Mutations in a nanobody against a xylose isomerase-like TIM barrel protein

The starting design is a 119-residue nanobody that sits mainly on loops of its target, a xylose isomerase-like TIM barrel domain-containing protein from Bacillota. All structures and binding effects here are computed, and none is measured.

Target sequence: MKYSLCADIMFVAVGEKGPIWPDTDGIIEAMKLAKKNGLTGIEMFGLEGRDLERIAAASRELGIEIRACVSAGAALLGNPDKTEELVSLFEQSVPKAKQIGCSNLILNAEEYARNLSSDEVIKVMEDALKRLAVIAEKEDVTILVEPVTGGFFTSSKQAFGLIEKVGSKNVKLLYDIFHFQNIEGQITETIKKNLNLIGDIHGAGAPMRAELTVGELDYAFILNTVKELGYEGNFCLEFFTFENRDMKVEASCKVLPA

Starting binder sequence: EVQLVESGGGVVQPGGSLRLSCAASGFLLRLNFNYWYRQAAGIERELIASIFPQDITNYVDSVKGRFTISRDNSENTMYLQMNSLRAEDTGLYYCATLRIPGGSFEEVWGQGTLVTVSS

The predicted pose of the binder on its target:
């Protein structure tokens, strides 16, 4: 099992006019924090407004991989009026992701068509993902579909059912433990049943989206179970720190199985 | 539909209290960055209080100790409790949310609720 941290959510700060997301320097600091704690990668939200040459150089110098990033247009999955825009934005995102050595692009469907039935939205998503899968296969990248709390997906059955309908080795589910705890629970059983459809796993303490040592989830148990199931993929720390980031990251890393 | 709806504004005497409500639909307040702003006549809109994930709260100096922001996650509603109101607190009060994530951030704003503090 490989370990990473999410630079964006972990480094967002409280500013006078709202949250302050990390810039290029902040992304590089996140790589240094990952290295300090024996992690081998980071994940990022978007690439826009960031110096990809500096990020790629820092990644090589520090030996820290950019393991996933959010595609431009990621929210548009499941919106039939926006499918052409999504395809175009995904096509533009692939070379930028490759420039920083990233082969995993996240879609989350937060702007799905709320006026359509669930079955209609699933069909929209399936059709779009089949088109995107052709691009992903050609470019040797993976699409990670991430169900999020309060979003379209209300069960793992629905989410994994979509991945099966698409039927591409380049389209996998991002299983965010925090989000799935809020959606339905049953974390270790769900992972066991669907292990071959999972391309990435995220974790945070629930319900506050805090470090792994806080809240109602036993991450030592969960992650040992995932390891024993033979999962060899990525697990990403994806939680807010706001204060005491170094200590919270260090404490969470001690929970990770060897 | 994604929206915020404020309520609870009204006319109150100096030293009085009001509680403003902001109900959210289409997203969860507890996972996002939430704010109260106010706008007095002829002035730029100003941030006055915020509540972020993990119940991190912030206030500008002019309202500290008088105003309290809170959130009821079961009703997906946030509140601004305003005590010891002063004439200078008169204005149009807005709630706002910056949604995390997806590849795009979106600000969601309510239409505002009027607070009048008059002698």
């Amino acid at each position: 099992m490989k370990y990473s941290l999410c630079a964006d959510i972990m480094f967002v700060a409280v500013g006078e006019k709202g949250p302050i997301w990390p810039d290029t320097d902040g992304i590089i600091e996140a790589m240094k924090l990952a290295k300090k704690n024996g992690l081998t990668g980071i994940e990022m939200f978007g690439l826009e407004g960031r110096d990809l040459e500096r990020i790629a150089a820092a990644s090589r110098e520090l030996g820290i991989e950019i393991r996933a990033c959010v595609s431009a247009g990621a929210a548009l999955l499941g919106n039939p009026d926006k499918t052409e825009e999504l395809v175009s934005l995904f096509e533009q995102s692939v070379p930028k992701a490759k420039q920083i050595g990233c082969s995993n692009l996240i879609l989350n469907a937060e702007e799905y068509a709320r006026n359509l039935s669930s079955d209609e939205v699933i069909k929209v998503m399936e059709d779009a993902l089949k088109r995107l899968a052709v691009i992903a296969e050609k470019e040797d990248v993976t699409i990670l579909v991430e169900p999020v709390t309060g979003g379209f997906f209300t069960s793992s059955k629905q989410a994994f059912g979509l991945i099966e309908k698409v039927g591409s080795k380049n389209v996998k589910l991002l299983y965010d433990i925090f989000h799935f705890q809020n959606i339905e629970g049953q974390i270790t059983e769900t992972i066991k049943k669907n292990l071959n459809l999972i391309g990435d796993i995220h974790g945070a303490g629930a319900p506050m989206r805090a470090e792994l040592t806080v809240g109602e989830l036993d991450y030592a148990f969960i992650l040992n179970t995932v390891k024993e199931l033979g999962y060899e993929g990525n697990f990403c720390l994806e939680f807010f720190t706001f204060e005491n980031r170094d200590m919270k990251v260090e404490a969470s890393c001690k929970v990770l199985p060897a | 539909e994604v929206q915020l709806v404020e309520s609870g504004g009204g006319v109150v005497q100096p030293g009085g209290s009001l509680r403003l409500s902001c109900a959210a639909s289409g997203f969860l307040l507890r996972l996002n960055f939430n704010y109260w702003y106010r706008q007095a006549a002829g002035i730029e809109r100003e941030l006055i209080a915020s509540i972020f994930p993990q119940d991190i709260t912030n206030y500008v100096d002019s309202v500290k100790g008088r105003f309290t922001i809170s959130r009821d996650n079961s009703e997906n509603t946030m509140y601004l409790q305003m005590n010891s109101l002063r004439a200078e607190d008169t204005g149009l009060y807005y709630c706002a949310t910056l949604r995390i994530p997806g590849g795009s951030f979106e600000e969601v704003w309510g239409q505002g609720t009027l607070v009048t503090v008059s002698s």

Numbering is sequential along each chain and follows no antibody scheme. In the binder's first variable loop, CDR1, Phe33 lies against target Val12, Pro19, Trp21, Phe240 and Phe242. CDR2 meets the target around Met208 and Phe242, while CDR3 reaches target Pro19, Trp21 and Glu110. Each trial is compared with the parent, the best design so far.

Trial 1 changes isoleucine 100 to valine, and the binder is predicted to bind much as before. The shorter CDR3 side chain keeps target Trp21 but loses Phe240, suggesting that the latter contact is dispensable. The parent stays.

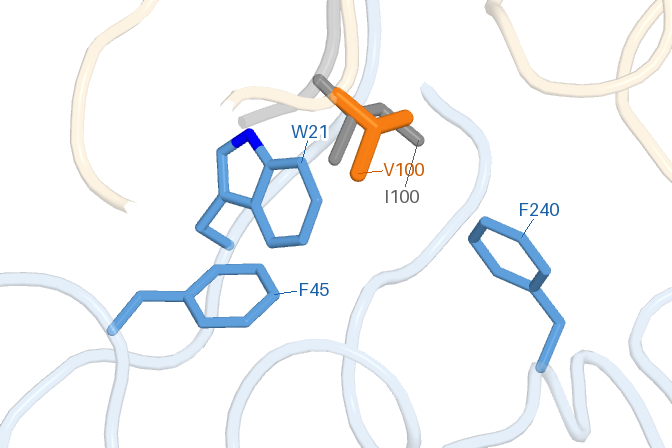
Isoleucine 100 to valine near target Trp21 and Phe240, with the old side chain gray, the new one orange and target residues blue. Here and below, any dashes link polar atoms that lie close in one sampled model; only those that persist from model to model count as bonds in the text.

Trial 2 combines phenylalanine 33 to leucine with proline 53 to asparagine, and predicted affinity falls sharply. Leu33 retains target Phe240 and Phe242 but loses Val12, Pro19 and Trp21. Binder Pro53 rests against the same phenylalanines, whereas Asn53 hardly reaches the target. Lost hydrophobic contact is a likely cause, though neither mutation is tested alone. Both are dropped.

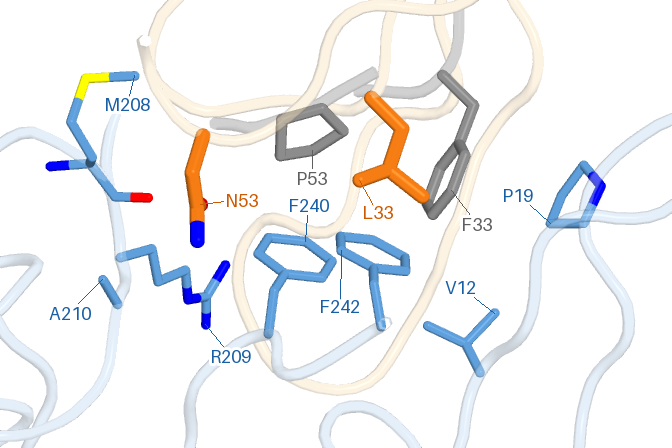
Phenylalanine 33 to leucine and proline 53 to asparagine, with target Val12, Pro19, Phe240 and Phe242.

In trial 3, with arginine 30 to glycine and phenylalanine 52 to leucine, modelled binding holds. Gly30 gives up hydrogen bonds to target Asn182 and the Pro207 backbone, while Leu52 keeps target Val14 and adds Phe242. Either those bonds contribute little or the changes offset each other. Neither mutation is kept.

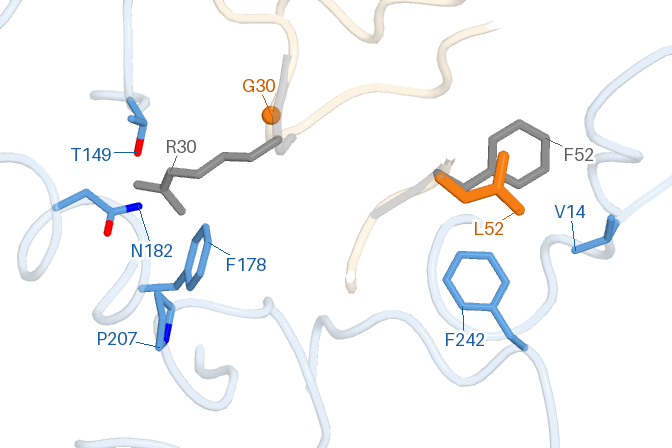
Arginine 30 to glycine and phenylalanine 52 to leucine, with target Val14, Asn182, Pro207 and Phe242.

Trial 4 changes leucine 98 to tyrosine, and the predicted effect is to strengthen binding. This CDR3 residue extends its reach from target Pro19 to Lys17 and Gly18 as well. Binder Tyr35 gains hydrogen bonds to the target backbone at Gly15 and Gly18, as does binder Tyr37 at Glu16. A flat ring probably suits this glycine-rich loop, whose backbone is accessible. The variant becomes the parent.

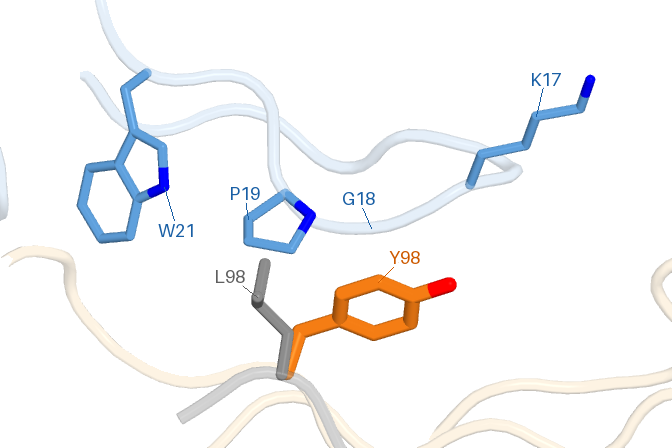
Leucine 98 to tyrosine, with target Lys17, Gly18 and Pro19.

The trial 5 variant, glycine 102 to tryptophan, is expected to bind about as well as the parent. Where glycine only skims the surface, this CDR3 tryptophan meets target Phe45 and Val70 and forms a backbone hydrogen bond with Ala75. The contacts do not explain the lack of benefit, and glycine stays.

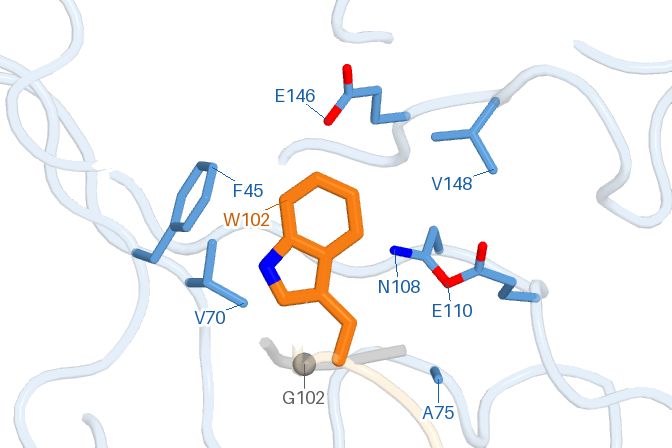
Glycine 102 to tryptophan, with target Phe45, Val70 and Ala75.

After glycine 103 to lysine in trial 6, the binder is expected to hold on about as tightly as the parent. Glycine makes only faint contact, whereas lysine forms a salt bridge with target Glu110. The cost of removing water from both charges may cancel the gain. The mutation is set aside.

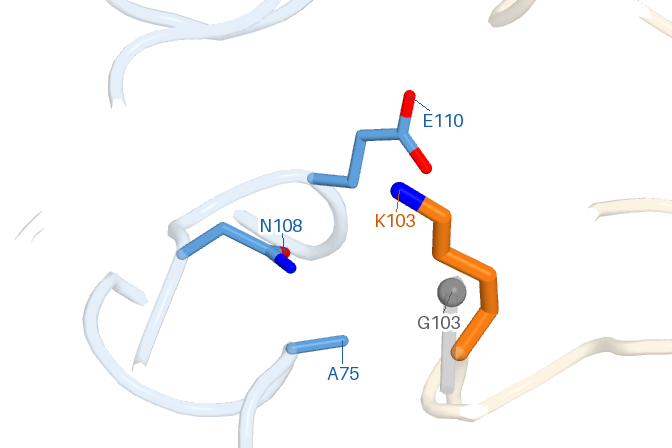
Glycine 103 to lysine, with target Ala75 and Glu110.

With glutamine 54 to asparagine in trial 7, the binder is predicted to bind less avidly. The shorter CDR2 amide keeps target Ala210 and a hydrogen bond to the Phe240 backbone, but loses Met208, Phe242 and the bond to the Arg209 backbone. Reach seems to matter in this parent, which retains glutamine.

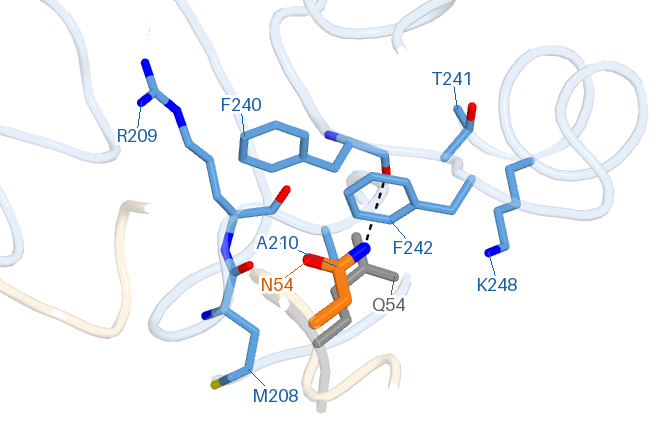
Glutamine 54 to asparagine, with target Met208, Arg209, Phe240 and Phe242.

Trial 8 changes proline 101 to isoleucine, and computed affinity increases. This CDR3 position trades target Trp21 for Glu110. Binder Gly103 gains a backbone hydrogen bond to target Trp21, and binder Tyr98 bonds to the backbone of target Lys17, although losses include the salt bridge from binder Arg99 to target Glu110. Removing proline's constraint may let the loop settle more favorably. Ile101 is carried forward.

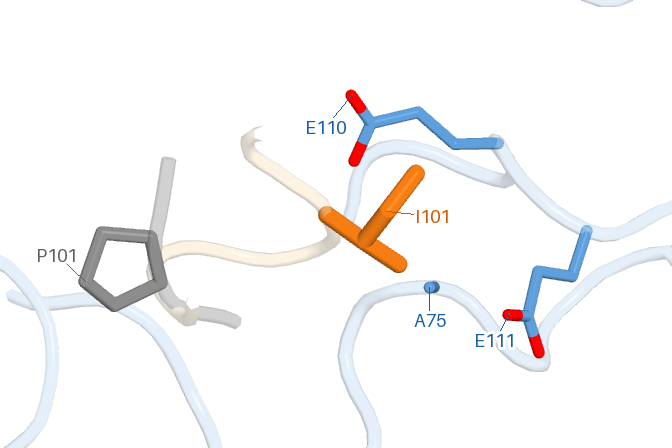
Proline 101 to isoleucine, with target Glu110 and Glu111 and the old binder laid onto the new pose.

In trial 9, with arginine 30 to tryptophan and phenylalanine 52 to valine, predicted binding improves. Arg30 only grazes the target in this parent, whereas Trp30 lies against target helix residues Phe178 and Asn182. Val52 keeps target Val14 and adds Phe242, which binder Gln54 relinquishes. Both mutations plausibly bury nonpolar surface, but their contributions cannot be separated. Both enter the parent.

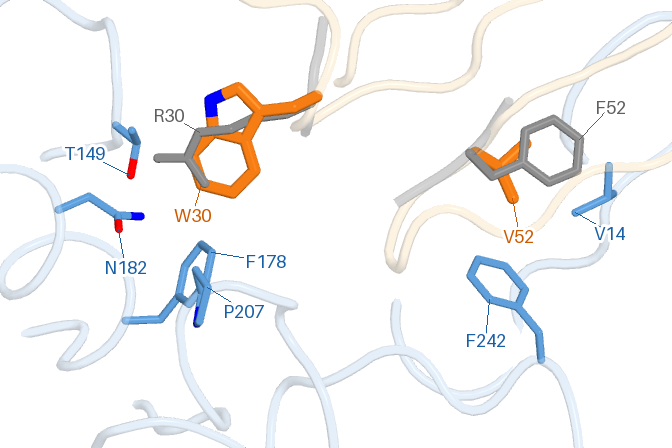
Arginine 30 to tryptophan and phenylalanine 52 to valine, with target Val14, Phe178, Asn182 and Phe242.

Trial 10 pairs phenylalanine 33 to tyrosine with tyrosine 98 to asparagine, and the modelled effect is to weaken binding. Tyr33 loses target Val12 and Val14, and Asn98 keeps only target Pro19. Binder Tyr35 and Tyr37 also lose their hydrogen bonds to that loop. The added hydroxyl, the missing ring or both may be responsible. The parent stands.

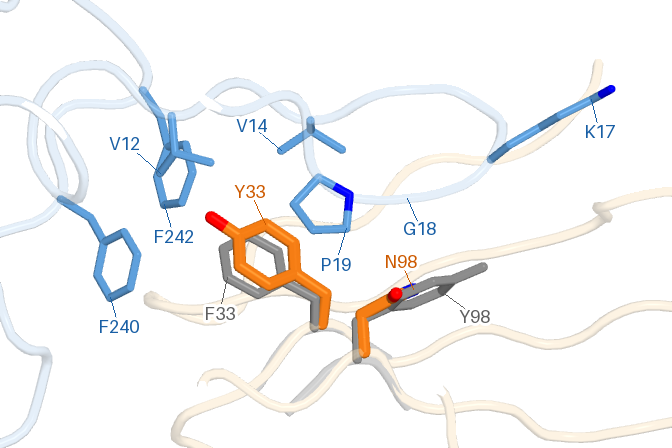
Phenylalanine 33 to tyrosine and tyrosine 98 to asparagine, with target Val12, Val14, Lys17 and Pro19.

Trial 11 repeats glutamine 54 to asparagine, and the variant is expected to bind about as well as the current parent. Asn54 keeps target Ala210 and bonds to the backbone of Met208 instead of Arg209 and Phe240. That new bond, or this parent's lack of a Gln54 contact with target Phe242, may explain the difference from trial 7. Glutamine stays.

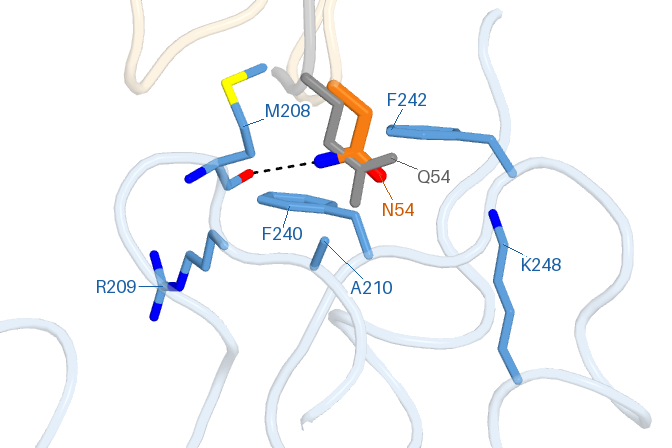
Glutamine 54 to asparagine, with target Met208, Arg209, Ala210 and Phe240.

After glutamine 54 to asparagine and serine 104 to arginine in trial 12, the binder is predicted to grip about as tightly as the parent. Asn54 bonds to the target backbone at Met208 and Arg209, giving up Phe240. In CDR3, Arg104 merely brushes target Trp21, as serine does, and scarcely engages Glu111. Neither mutation is retained.

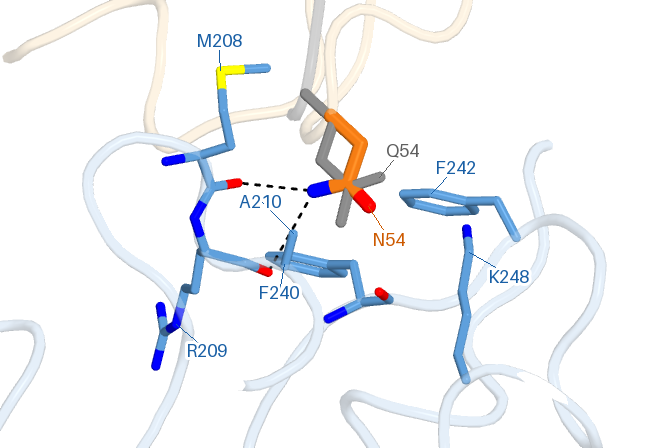
Glutamine 54 to asparagine, with target Met208, Arg209 and Ala210.

With serine 104 to phenylalanine in trial 13, the binder is expected to bind as before. Both side chains make only glancing contact with target Trp21, so the ring apparently finds little surface to cover. Serine remains.

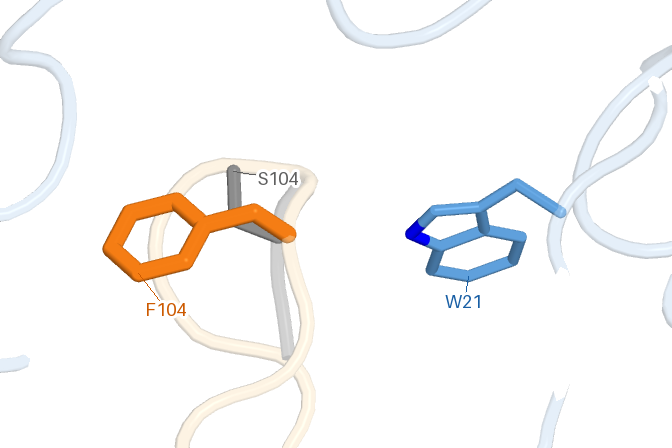
Serine 104 to phenylalanine, with target Trp21.

Trial 14 changes aspartate 55 to glycine, and predicted affinity is maintained. This CDR2 position largely loses target Met208, while binder Leu28 and Gln54 gain target Thr149 and Phe242, respectively. The lost contact seems minor or compensated, and the parent is unchanged.

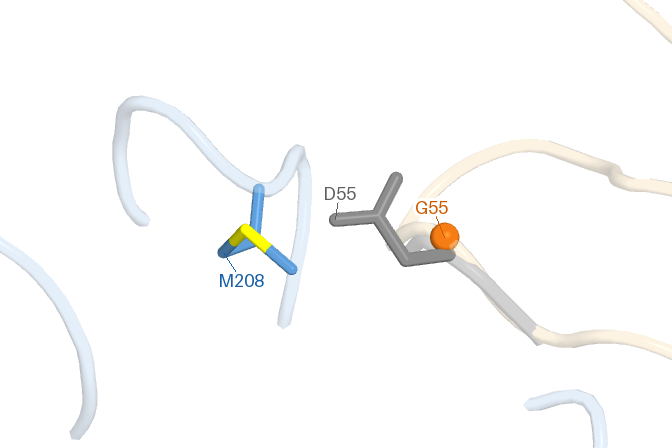
Aspartate 55 to glycine, with target Met208.

In trial 15, with serine 50 to tyrosine and phenylalanine 105 to tyrosine, computed binding holds. In CDR2, Tyr50 firms up a marginal contact with target Val14. In CDR3, Tyr105 loses target Val12, Pro19 and most contact with Trp21. Gain and loss may balance, and neither mutation is adopted.

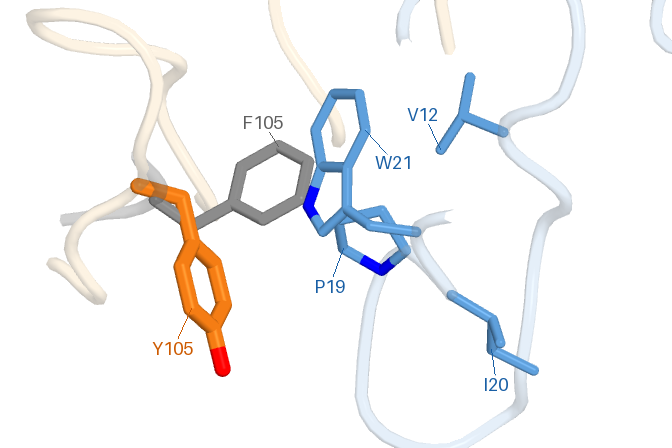
Phenylalanine 105 to tyrosine, with target Val12, Pro19 and Trp21.

Trial 16 changes aspartate 55 to asparagine, and the expected effect is to leave binding as it is. Both similarly shaped residues rest against target Met208, suggesting that the charge is unimportant. Aspartate stays.

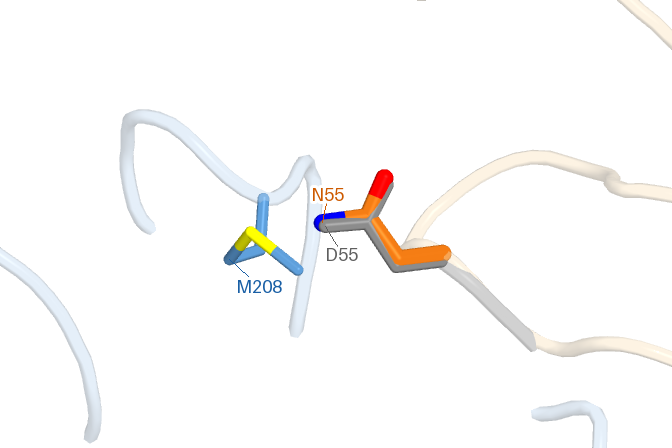
Aspartate 55 to asparagine, with target Met208.

The trial 17 variant, glutamine 54 to methionine, is predicted to bind about as well as the parent. Methionine forfeits the hydrogen bonds to the target backbone but keeps target Met208 and Ala210 and settles against Phe240 and Phe242. Nonpolar contact apparently substitutes for the bonds. The mutation is not kept.

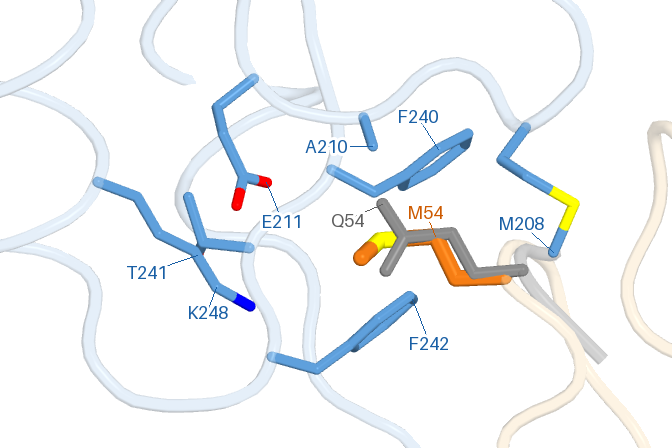
Glutamine 54 to methionine, with target Met208, Ala210, Phe240 and Phe242.

The best design overall is the trial 9 variant, carrying Trp30, Val52, Tyr98 and Ile101. It is predicted to bind far better than the start, and its interface is modelled with confidence.

Final binder sequence: EVQLVESGGGVVQPGGSLRLSCAASGFLLWLNFNYWYRQAAGIERELIASIVPQDITNYVDSVKGRFTISRDNSENTMYLQMNSLRAEDTGLYYCATYRIIGGSFEEVWGQGTLVTVSS

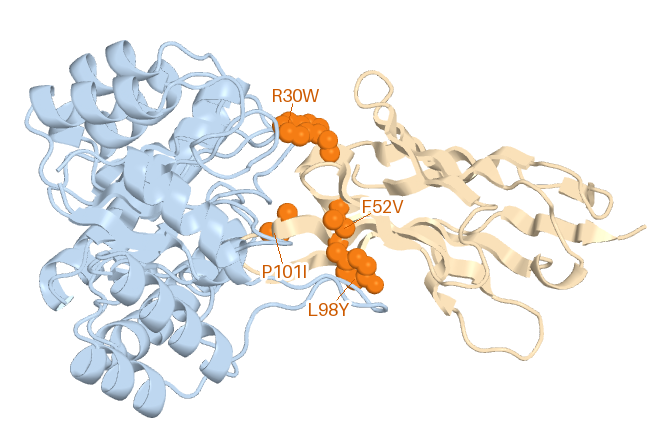
The final complex, with the target pale blue, the binder pale orange and side chains that differ from the start as orange spheres.

Against this target, the predictions favor an aromatic residue at binder position 98, along target Lys17 to Pro19, with binder Tyr35 and Tyr37 bonding to the adjoining backbone. They prefer isoleucine to proline at binder position 101, beside target Glu110. They also favor, as a pair, a large ring at binder position 30 against target Phe178 and a compact hydrophobic residue at 52 between target Val14 and Phe242. Binder Phe33 and Pro53 cover the nonpolar patch at target Phe240 and Phe242.

Binder position 54 accepts glutamine or methionine, whereas asparagine is tolerated in only one of the parents tried. Added bulk or charge at binder positions 102 to 104 brings no predicted gain. Above all, the predictions argue against the paired changes that put smaller or more polar side chains at binder positions 33 and 53, or 33 and 98.